Substitutions in a minibinder against ribonuclease P protein

The target is the ribonuclease P protein component from Hydrogenibacillus.

Target sequence: MAVERLRKSDDFARVIENGRSVADGRLVLYYLRRDDGGPVRIGFSVGKKVGKAVVRNYYKRVLREIARKIADRFPPGVDVVVIARPSIRGSDFWAVDASFRRLAVRARLAEAAALFPPPGGPDG

Starting binder sequence: EEDELDEEDREFLKARVRVYRRFLRKYLKRRGMEGYELSDEFLESLDPDHPEAIKAYVAGKGREEVESMPAFQELIAALKAEAAAAQ

Co-folded model of the target and the binder:
């Protein structure tokens, strides 16, 4: 996956201050287009209100895995910050995955057809 | 003891504190409270949802709409409680 990580407070602050956001009950996505055509950069935050370190590490792994699956669909030169809300606790992988993908579509980071392909493949 | 934030979460918290401080300073200035101190501890305690409400407020979006947002009401309630505890 050719996506870079946002890690620095200056980059986080820039995206929060200058970017746009979408949210549901589990996640907040902040996003900001850079005008450089460079790599997609994604940062993640799971704060202490979500739970103890074991729980926070679980959701951080879940979010990173989803990003690995979908970030190549994002426009070049975009910075994204994905924030877990406290109500994410108790959600399984698939609920978080659906949240992330739905928010990415609402943010126009990807097309719905690319993230939620219709079930047309099976000839059942 | 092992409930420390990792480096990325500490960097994000630092960014959030900076953003909150900047926007709450503008709110306090509009209310004539420029001298009120915003402690790091208070700012670190705030919910991550609050920055969007504050951004809307300082950007001059409809005051009635912004002030009806639950996130904004929670943030202002927290600020008022902190101010009352300070004297």
């Amino acid at each position: 996956m050719a996506v870079e990580r946002l890690r620095k407070s200056d980059d986080f602050a820039r995206v929060i201050e200058n970017g746009r956001s979408v949210a549901d009950g589990r996640l907040v996505l902040y996003y900001l287009r850079r005008d450089d055509g460079g790599p997609v950069r994604i940062g993640f935050s799971v704060g202490k209100k979500v739970g103890k370190a074991v729980v926070r590490n679980y959701y951080k792994r879940v979010l990173r895995e989803i990003a690995r699956k979908i970030a190549d669909r994002f426009p070049p030169g975009v910075d994204v910050v994905v924030i877990a809300r406290p109500s994410i606790r108790g959600s399984d992988f698939w609920a978080v995955d659906a949240s992330f993908r739905r928010l990415a579509v609402r943010a126009r980071l990807a097309e719905a057809a690319a993230l939620f392909p219709p079930p047309g493949g099976p000839d059942g | 003891e092992e409930d420390e934030l990792d480096e990325e979460d500490r960097e994000f918290l630092k960014a959030r504190v900076r953003v909150y401080r900047r926007f709450l300073r503008k709110y306090l200035k509009r209310r004539g409270m420029e001298g009120y101190e915003l402690s790091d501890e208070f700012l670190e305690s705030l919910d991550p949802d609050h920055p969007e409400a504050i951004k809307a407020y300082v950007a001059g979006k409809g005051r009635e709409e912004v002030e009806s947002m639950p996130a904004f009401q929670e943030l202002i309630a927290a600020l008022k409680a902190e101010a009352a505890a300070a004297q």

All structures here are computed models, so every effect on binding is a prediction rather than a measurement.

Within the binder, K14L+L46I+E52D leaves predicted affinity about the same. In the third helix, the shorter Asp52 keeps the hydrogen bond to target Ser21 and adds one to Tyr30, while Leu14 only grazes target Ser9, against which the lysine rested. Ile46, in a loop, makes no lasting contact. The starting design is retained.

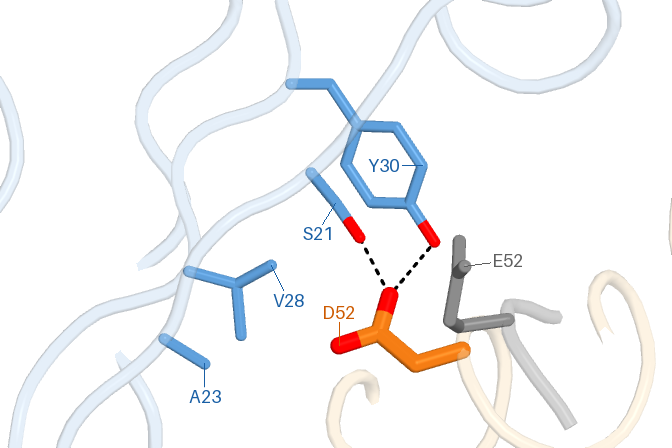
E52D near target Ser21 and Tyr30, with the old side chain in gray, the new one in orange and target residues in blue. In every panel, a dashed line is a polar contact in that particular model; the description keeps to bonds found in a majority of the models.

The mutant D9E+L24I+P51G+E74D seems to help binding greatly in the model. In the first helix, Asp9 formed a salt bridge with target Lys60. Glu9 gives this up, keeps the hydrogen bond to the target's Val46 backbone, and both packs against and hydrogen-bonds to Ser45. Its extra methylene may suit the reach to this strand, although it is not tested alone and the other new residues make no steady contact. All four substitutions are carried forward.

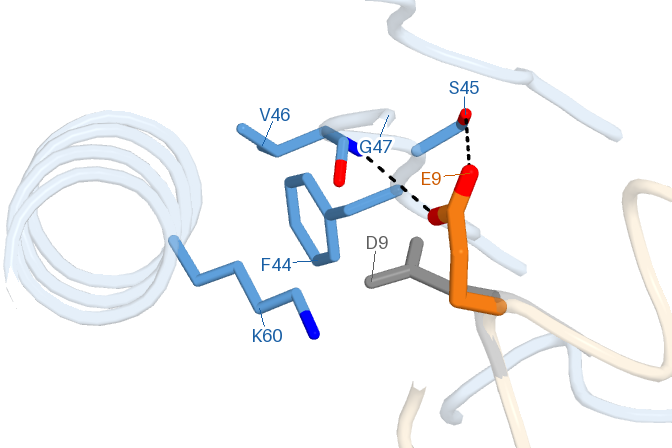
D9E near target Ser45, Val46 and Lys60.

Predicted binding after L5Y+A15N is sharply reduced, and no reliable complex emerges. Binder Leu5 lay against target Lys48, and Ala15 fitted against Ser9, Phe12 and Ala13. A larger residue at position 15 may crowd that surface, but this is an inference without a structure to confirm it. The mutant is discarded.

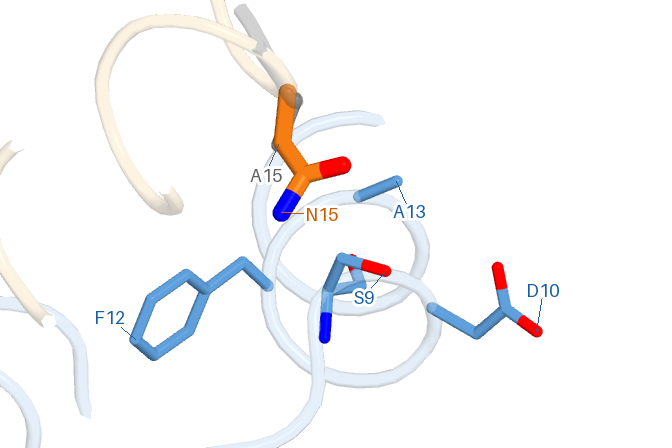
A15N near target Ser9, Phe12 and Ala13.

For D3R+E11D+R18K, the prediction is a large loss. Binder Asp3 paired with target Arg56 and touched Lys48, Lys52 and Ala53; Arg3 brings positive charge to this basic patch and holds none of those contacts. Asp11 appears too short to reproduce the packing of Glu11 on target Ser9 and Phe12, though Lys18 preserves the salt bridge to target Asp10. None of the three is kept.

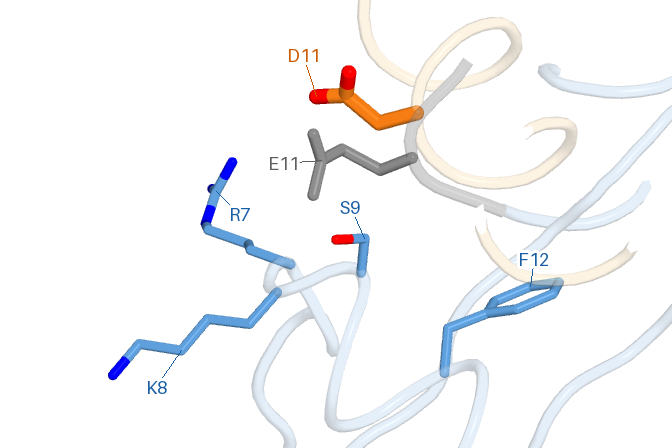
E11D near target Arg7, Ser9 and Phe12.

The result for D3H+A15K is much poorer predicted binding, with no dependable placement of the binder. His3 removes the charge that paired with target Arg56, and Lys15 puts a long side chain where alanine met target Ser9, Phe12 and Ala13. Either could be responsible, and both are dropped.

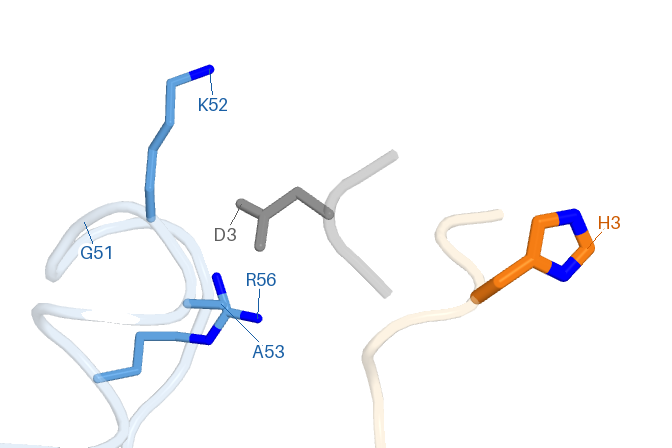
D3H near target Lys52, Ala53 and Arg56, with the mutant laid onto the earlier design's pose.

The combination E4D+L5F+D6E+E9I greatly decreases predicted affinity, again leaving the binding mode uncertain. The substitutions at binder positions 4 and 6 conserve charge, but Phe5 adds bulk where leucine met target Lys48, and the Ile9 side chain cannot hydrogen-bond to target Ser45 or Val46. Losing that polar anchor is one plausible cause. The best design so far stands.

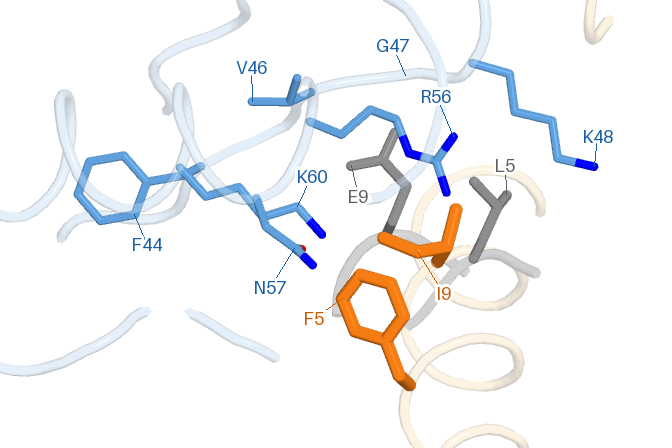
E9I and L5F near target Val46, Lys48 and Lys60, with the mutant laid onto the earlier design's pose.

The mutant D3E+R16K+E82H seems to help binding in the model. Surprisingly, Glu3 loses the contacts that aspartate made, Lys16 only brushes target Ile16, as arginine did, and His82 has no steady partner. The start of the first helix instead finds new partners: binder Glu4 pairs with target Arg7, and Leu5 shifts from target Lys48 to Lys60 and Arg64. This rearrangement may explain the gain, which the new side chains' own contacts do not. All three are carried forward.

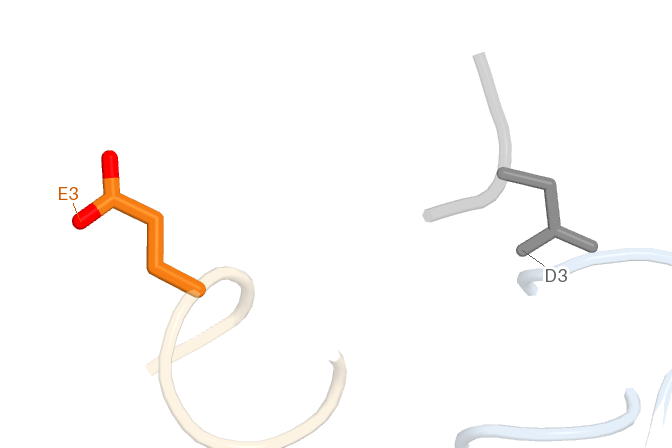
D3E, with the old binder laid onto the new pose and no target residue close enough to be drawn.

Predicted binding after E2L+E4A+L5I+E8N is essentially unchanged. Binder positions 2, 4 and 5 lose their contacts with target Asn57, Arg7, Lys60 and Arg64. Asn8 trades the glutamate's salt bridges to target Arg5 and Arg64 for hydrogen bonds to Arg5 and the Phe44 backbone. The binder's N-terminal contacts thus appear partly dispensable, or else the new hydrogen bonds compensate. The mutant is not adopted.

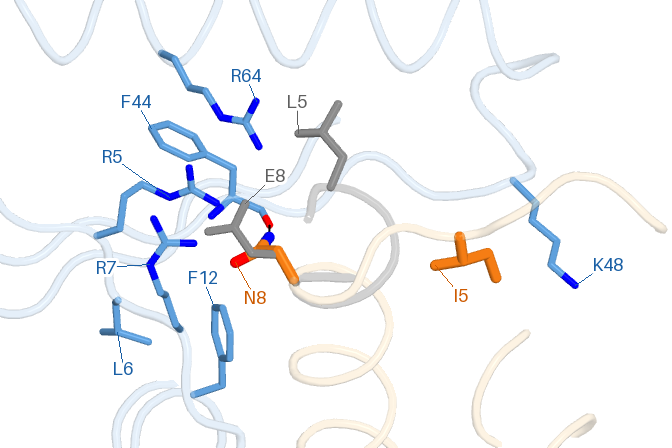
E8N and L5I near target Arg5, Phe44 and Arg64.

For L5E+E9D+K55R, the model gives a large loss. Binder Glu5 adds a salt bridge to target Arg64, and Asp9 regains the one to Lys60 but no longer packs on Ser45. In the third helix, Lys55 hydrogen-bonded to the backbone of target Ile16 and Glu17; Arg55 reaches along to Gly19 and approaches the like-charged Arg20. Repulsion there and the shortening at position 9 may outweigh the new ion pairs. The substitutions are discarded.

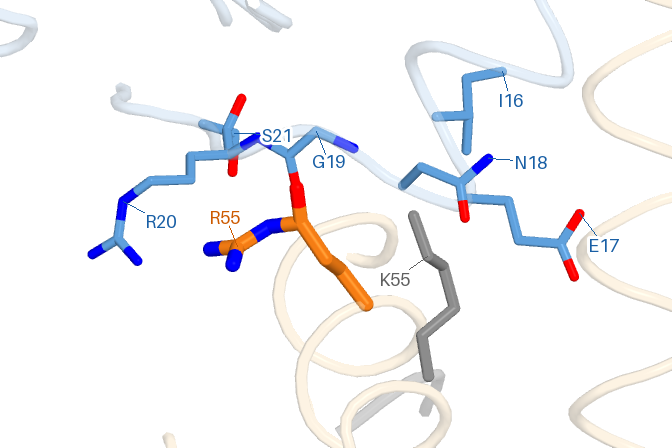
K55R near target Glu17, Gly19 and Arg20, with the old binder laid onto the new pose.

The outcome of L5N+V19K is far poorer predicted binding. Binder Asn5 forms hydrogen bonds to target Asn57 and Arg64, and Lys19 keeps the valine's packing on target Ala13 and Glu17 while forming a salt bridge to the latter. These contacts do not explain the loss, though stripping water from polar groups at formerly hydrophobic positions could be costly. Neither is kept.

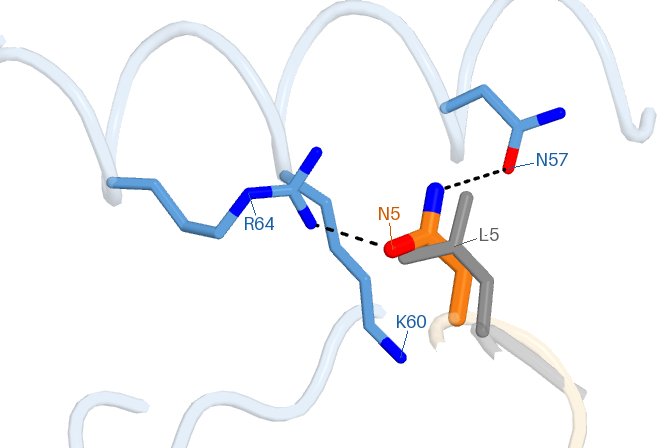
L5N near target Asn57, Lys60 and Arg64.

Within the binder, R18I+K55I decreases predicted affinity. Ile18 cannot replace the arginine's salt bridge to target Asp10, and Ile55 cannot donate the lysine's hydrogen bonds to the backbone of target Ile16 and Glu17. Both sites appear to suit a long side chain with a charged tip, and the original residues stay.

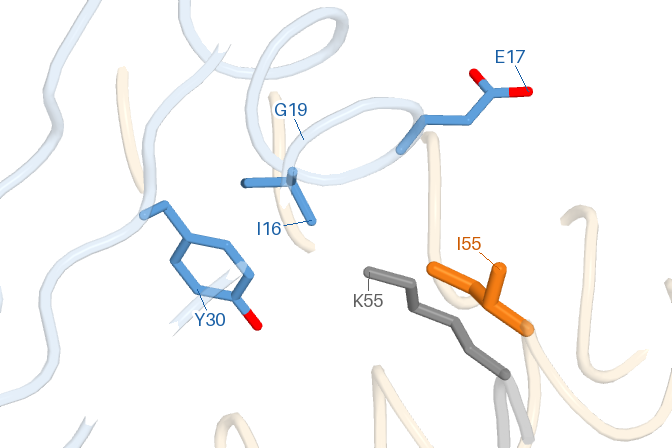
K55I near target Ile16, Glu17 and Gly19.

The mutant L5F+E9D+A15R+R18M seems to hurt binding severely in the model. Binder Phe5 still packs on target Lys60 and Arg64, and Asp9 holds Ser45 and Val46 while pairing with Lys60. Arg15 takes over the salt bridge to target Asp10 that Met18 cannot make, but binder Glu11 and Lys14 lose their hold on target Ser9. Bulk at position 15 may displace these neighbors. The mutant is set aside.

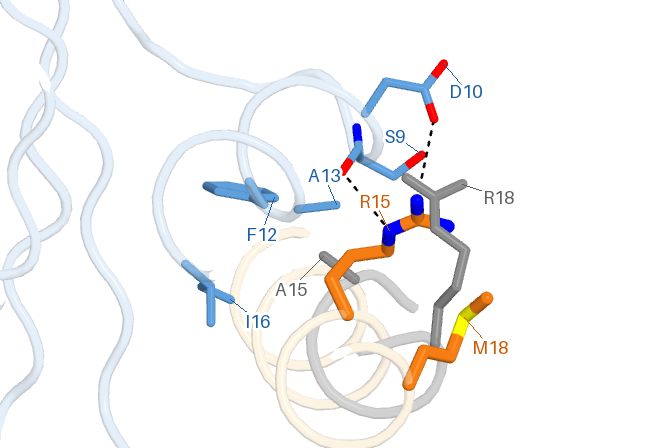
A15R and R18M near target Ser9, Asp10 and Phe12.

Predicted binding after E9F+E11Y is greatly reduced. Binder Phe9 lies across target Ser45, Val46, Gly47 and Arg56 but loses the glutamate's hydrogen bonds, while Tyr11 covers much the same surface as Glu11 did. Aromatic packing seems a poor exchange for carboxylates on this positively charged face. Both glutamates are retained.

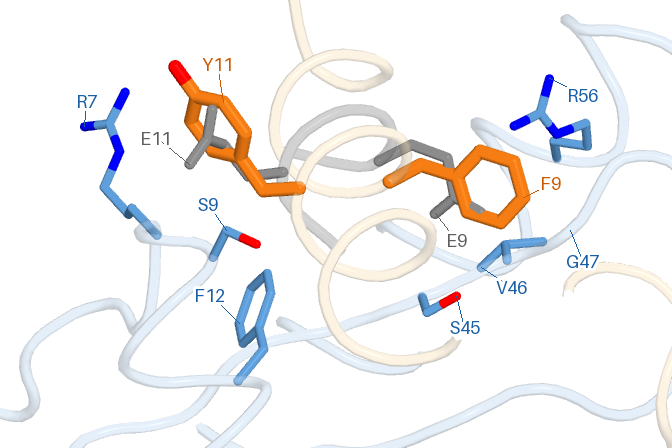
E9F and E11Y near target Arg7, Ser9, Ser45 and Val46.

For F12I+F23V+D49S+E52Y, the prediction is a large loss. Binder Phe12 filled a mostly hydrophobic site formed by target Phe12, Ile16, Ser45, Val81 and Ile83, whereas the smaller Ile12 reaches only Phe12 and Ser45. Val23, Ser49 and Tyr52 also give up contacts with target Glu17, Arg85 and Tyr30, respectively. The underfilled site is a likely contributor, though its share cannot be separated. None of these is carried forward.

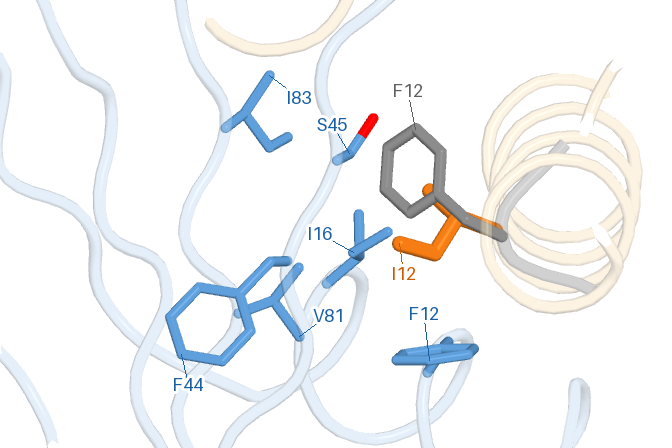
F12I near target Phe12, Ile16, Ser45, Val81 and Ile83.

The result for A15G+Y36I is improved predicted binding. Gly15 only skims target Ser9 and Ala13, where alanine packed, and binder loop position 36 makes no steady contact with either side chain. The contacts therefore do not account for the gain. Removing the methyl group may ease a tight fit, consistent with the losses in every mutant that enlarges position 15, but Ile36 could also contribute. This mutant becomes the best design so far.

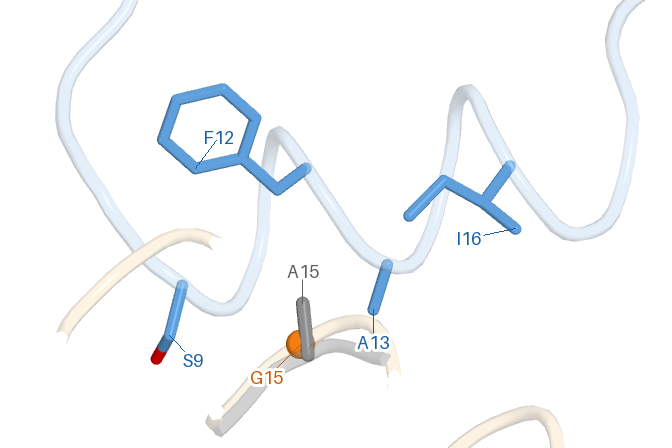
A15G near target Ser9, Phe12 and Ala13.

The combination E8Y+K14L+K55H greatly decreases predicted affinity. Binder Tyr8 makes extensive contact with target Arg5, Leu6, Arg7, Phe12 and Phe44 but sacrifices the salt bridge to Arg5. His55 hydrogen-bonds to the backbone of target Glu17 instead of Ile16, and binder Glu52 loses target Tyr30. Leu14 slips off target Ser9, a substitution tolerated in an earlier mutant, so suspicion falls on the bulk of Tyr8 or the loss of Lys55. The mutant is discarded.

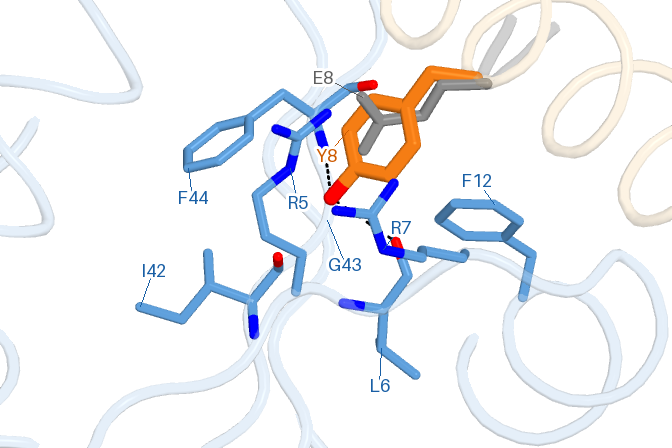
E8Y near target Arg5, Leu6, Arg7 and Phe44.

The best design overall carries D3E+D9E+A15G+R16K+L24I+Y36I+P51G+E74D+E82H. It is predicted to bind far better than the starting design, and its interface is modeled with confidence.

Final binder sequence: EEEELDEEEREFLKGKVRVYRRFIRKYLKRRGMEGIELSDEFLESLDPDHGEAIKAYVAGKGREEVESMPAFQDLIAALKAHAAAAQ

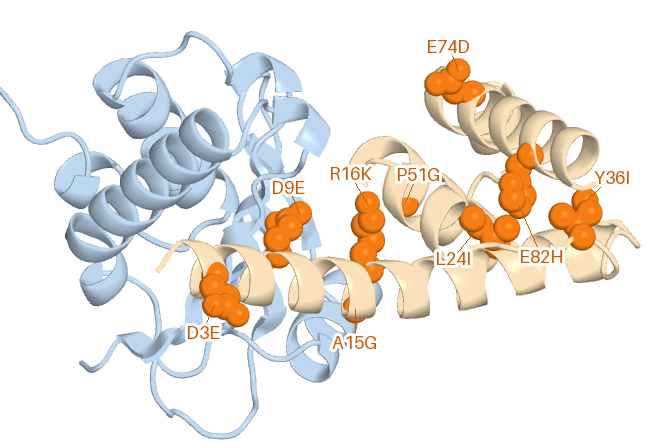
The final complex, with the target in pale blue, the binder in pale orange and side chains that differ from the start as orange spheres.

The predictions favor a binder whose first helix centers on a large hydrophobic residue, Phe12, seated among target Phe12, Ile16, Val81 and Ile83. Beside it they favor Glu9 for hydrogen bonding to target Ser45 and Val46, Glu11 against target Ser9 and Phe12, and glycine or alanine at position 15. Position 8 accepts glutamate or asparagine toward target Arg5. Further along, Arg18 and Arg22 complement target Asp10 and Glu17, with compact, hydrophobic Val19 between them. The binder's third helix supplies Pro48 against target Val28 and Ile83, Asp49 against Arg85, an acidic residue at position 52 for Tyr30, and Lys55 for the Ile16 backbone.

Because the substitutions come in groups, each preference is an inference. The predictions argue against enlarging binder position 15, shrinking Phe12, replacing Glu9 or Lys55, placing aromatic residues at positions 5, 8, 9 or 11, and putting positive charge at position 3 or 19. An added salt bridge or a wider contact surface does not by itself ensure better predicted binding to this target.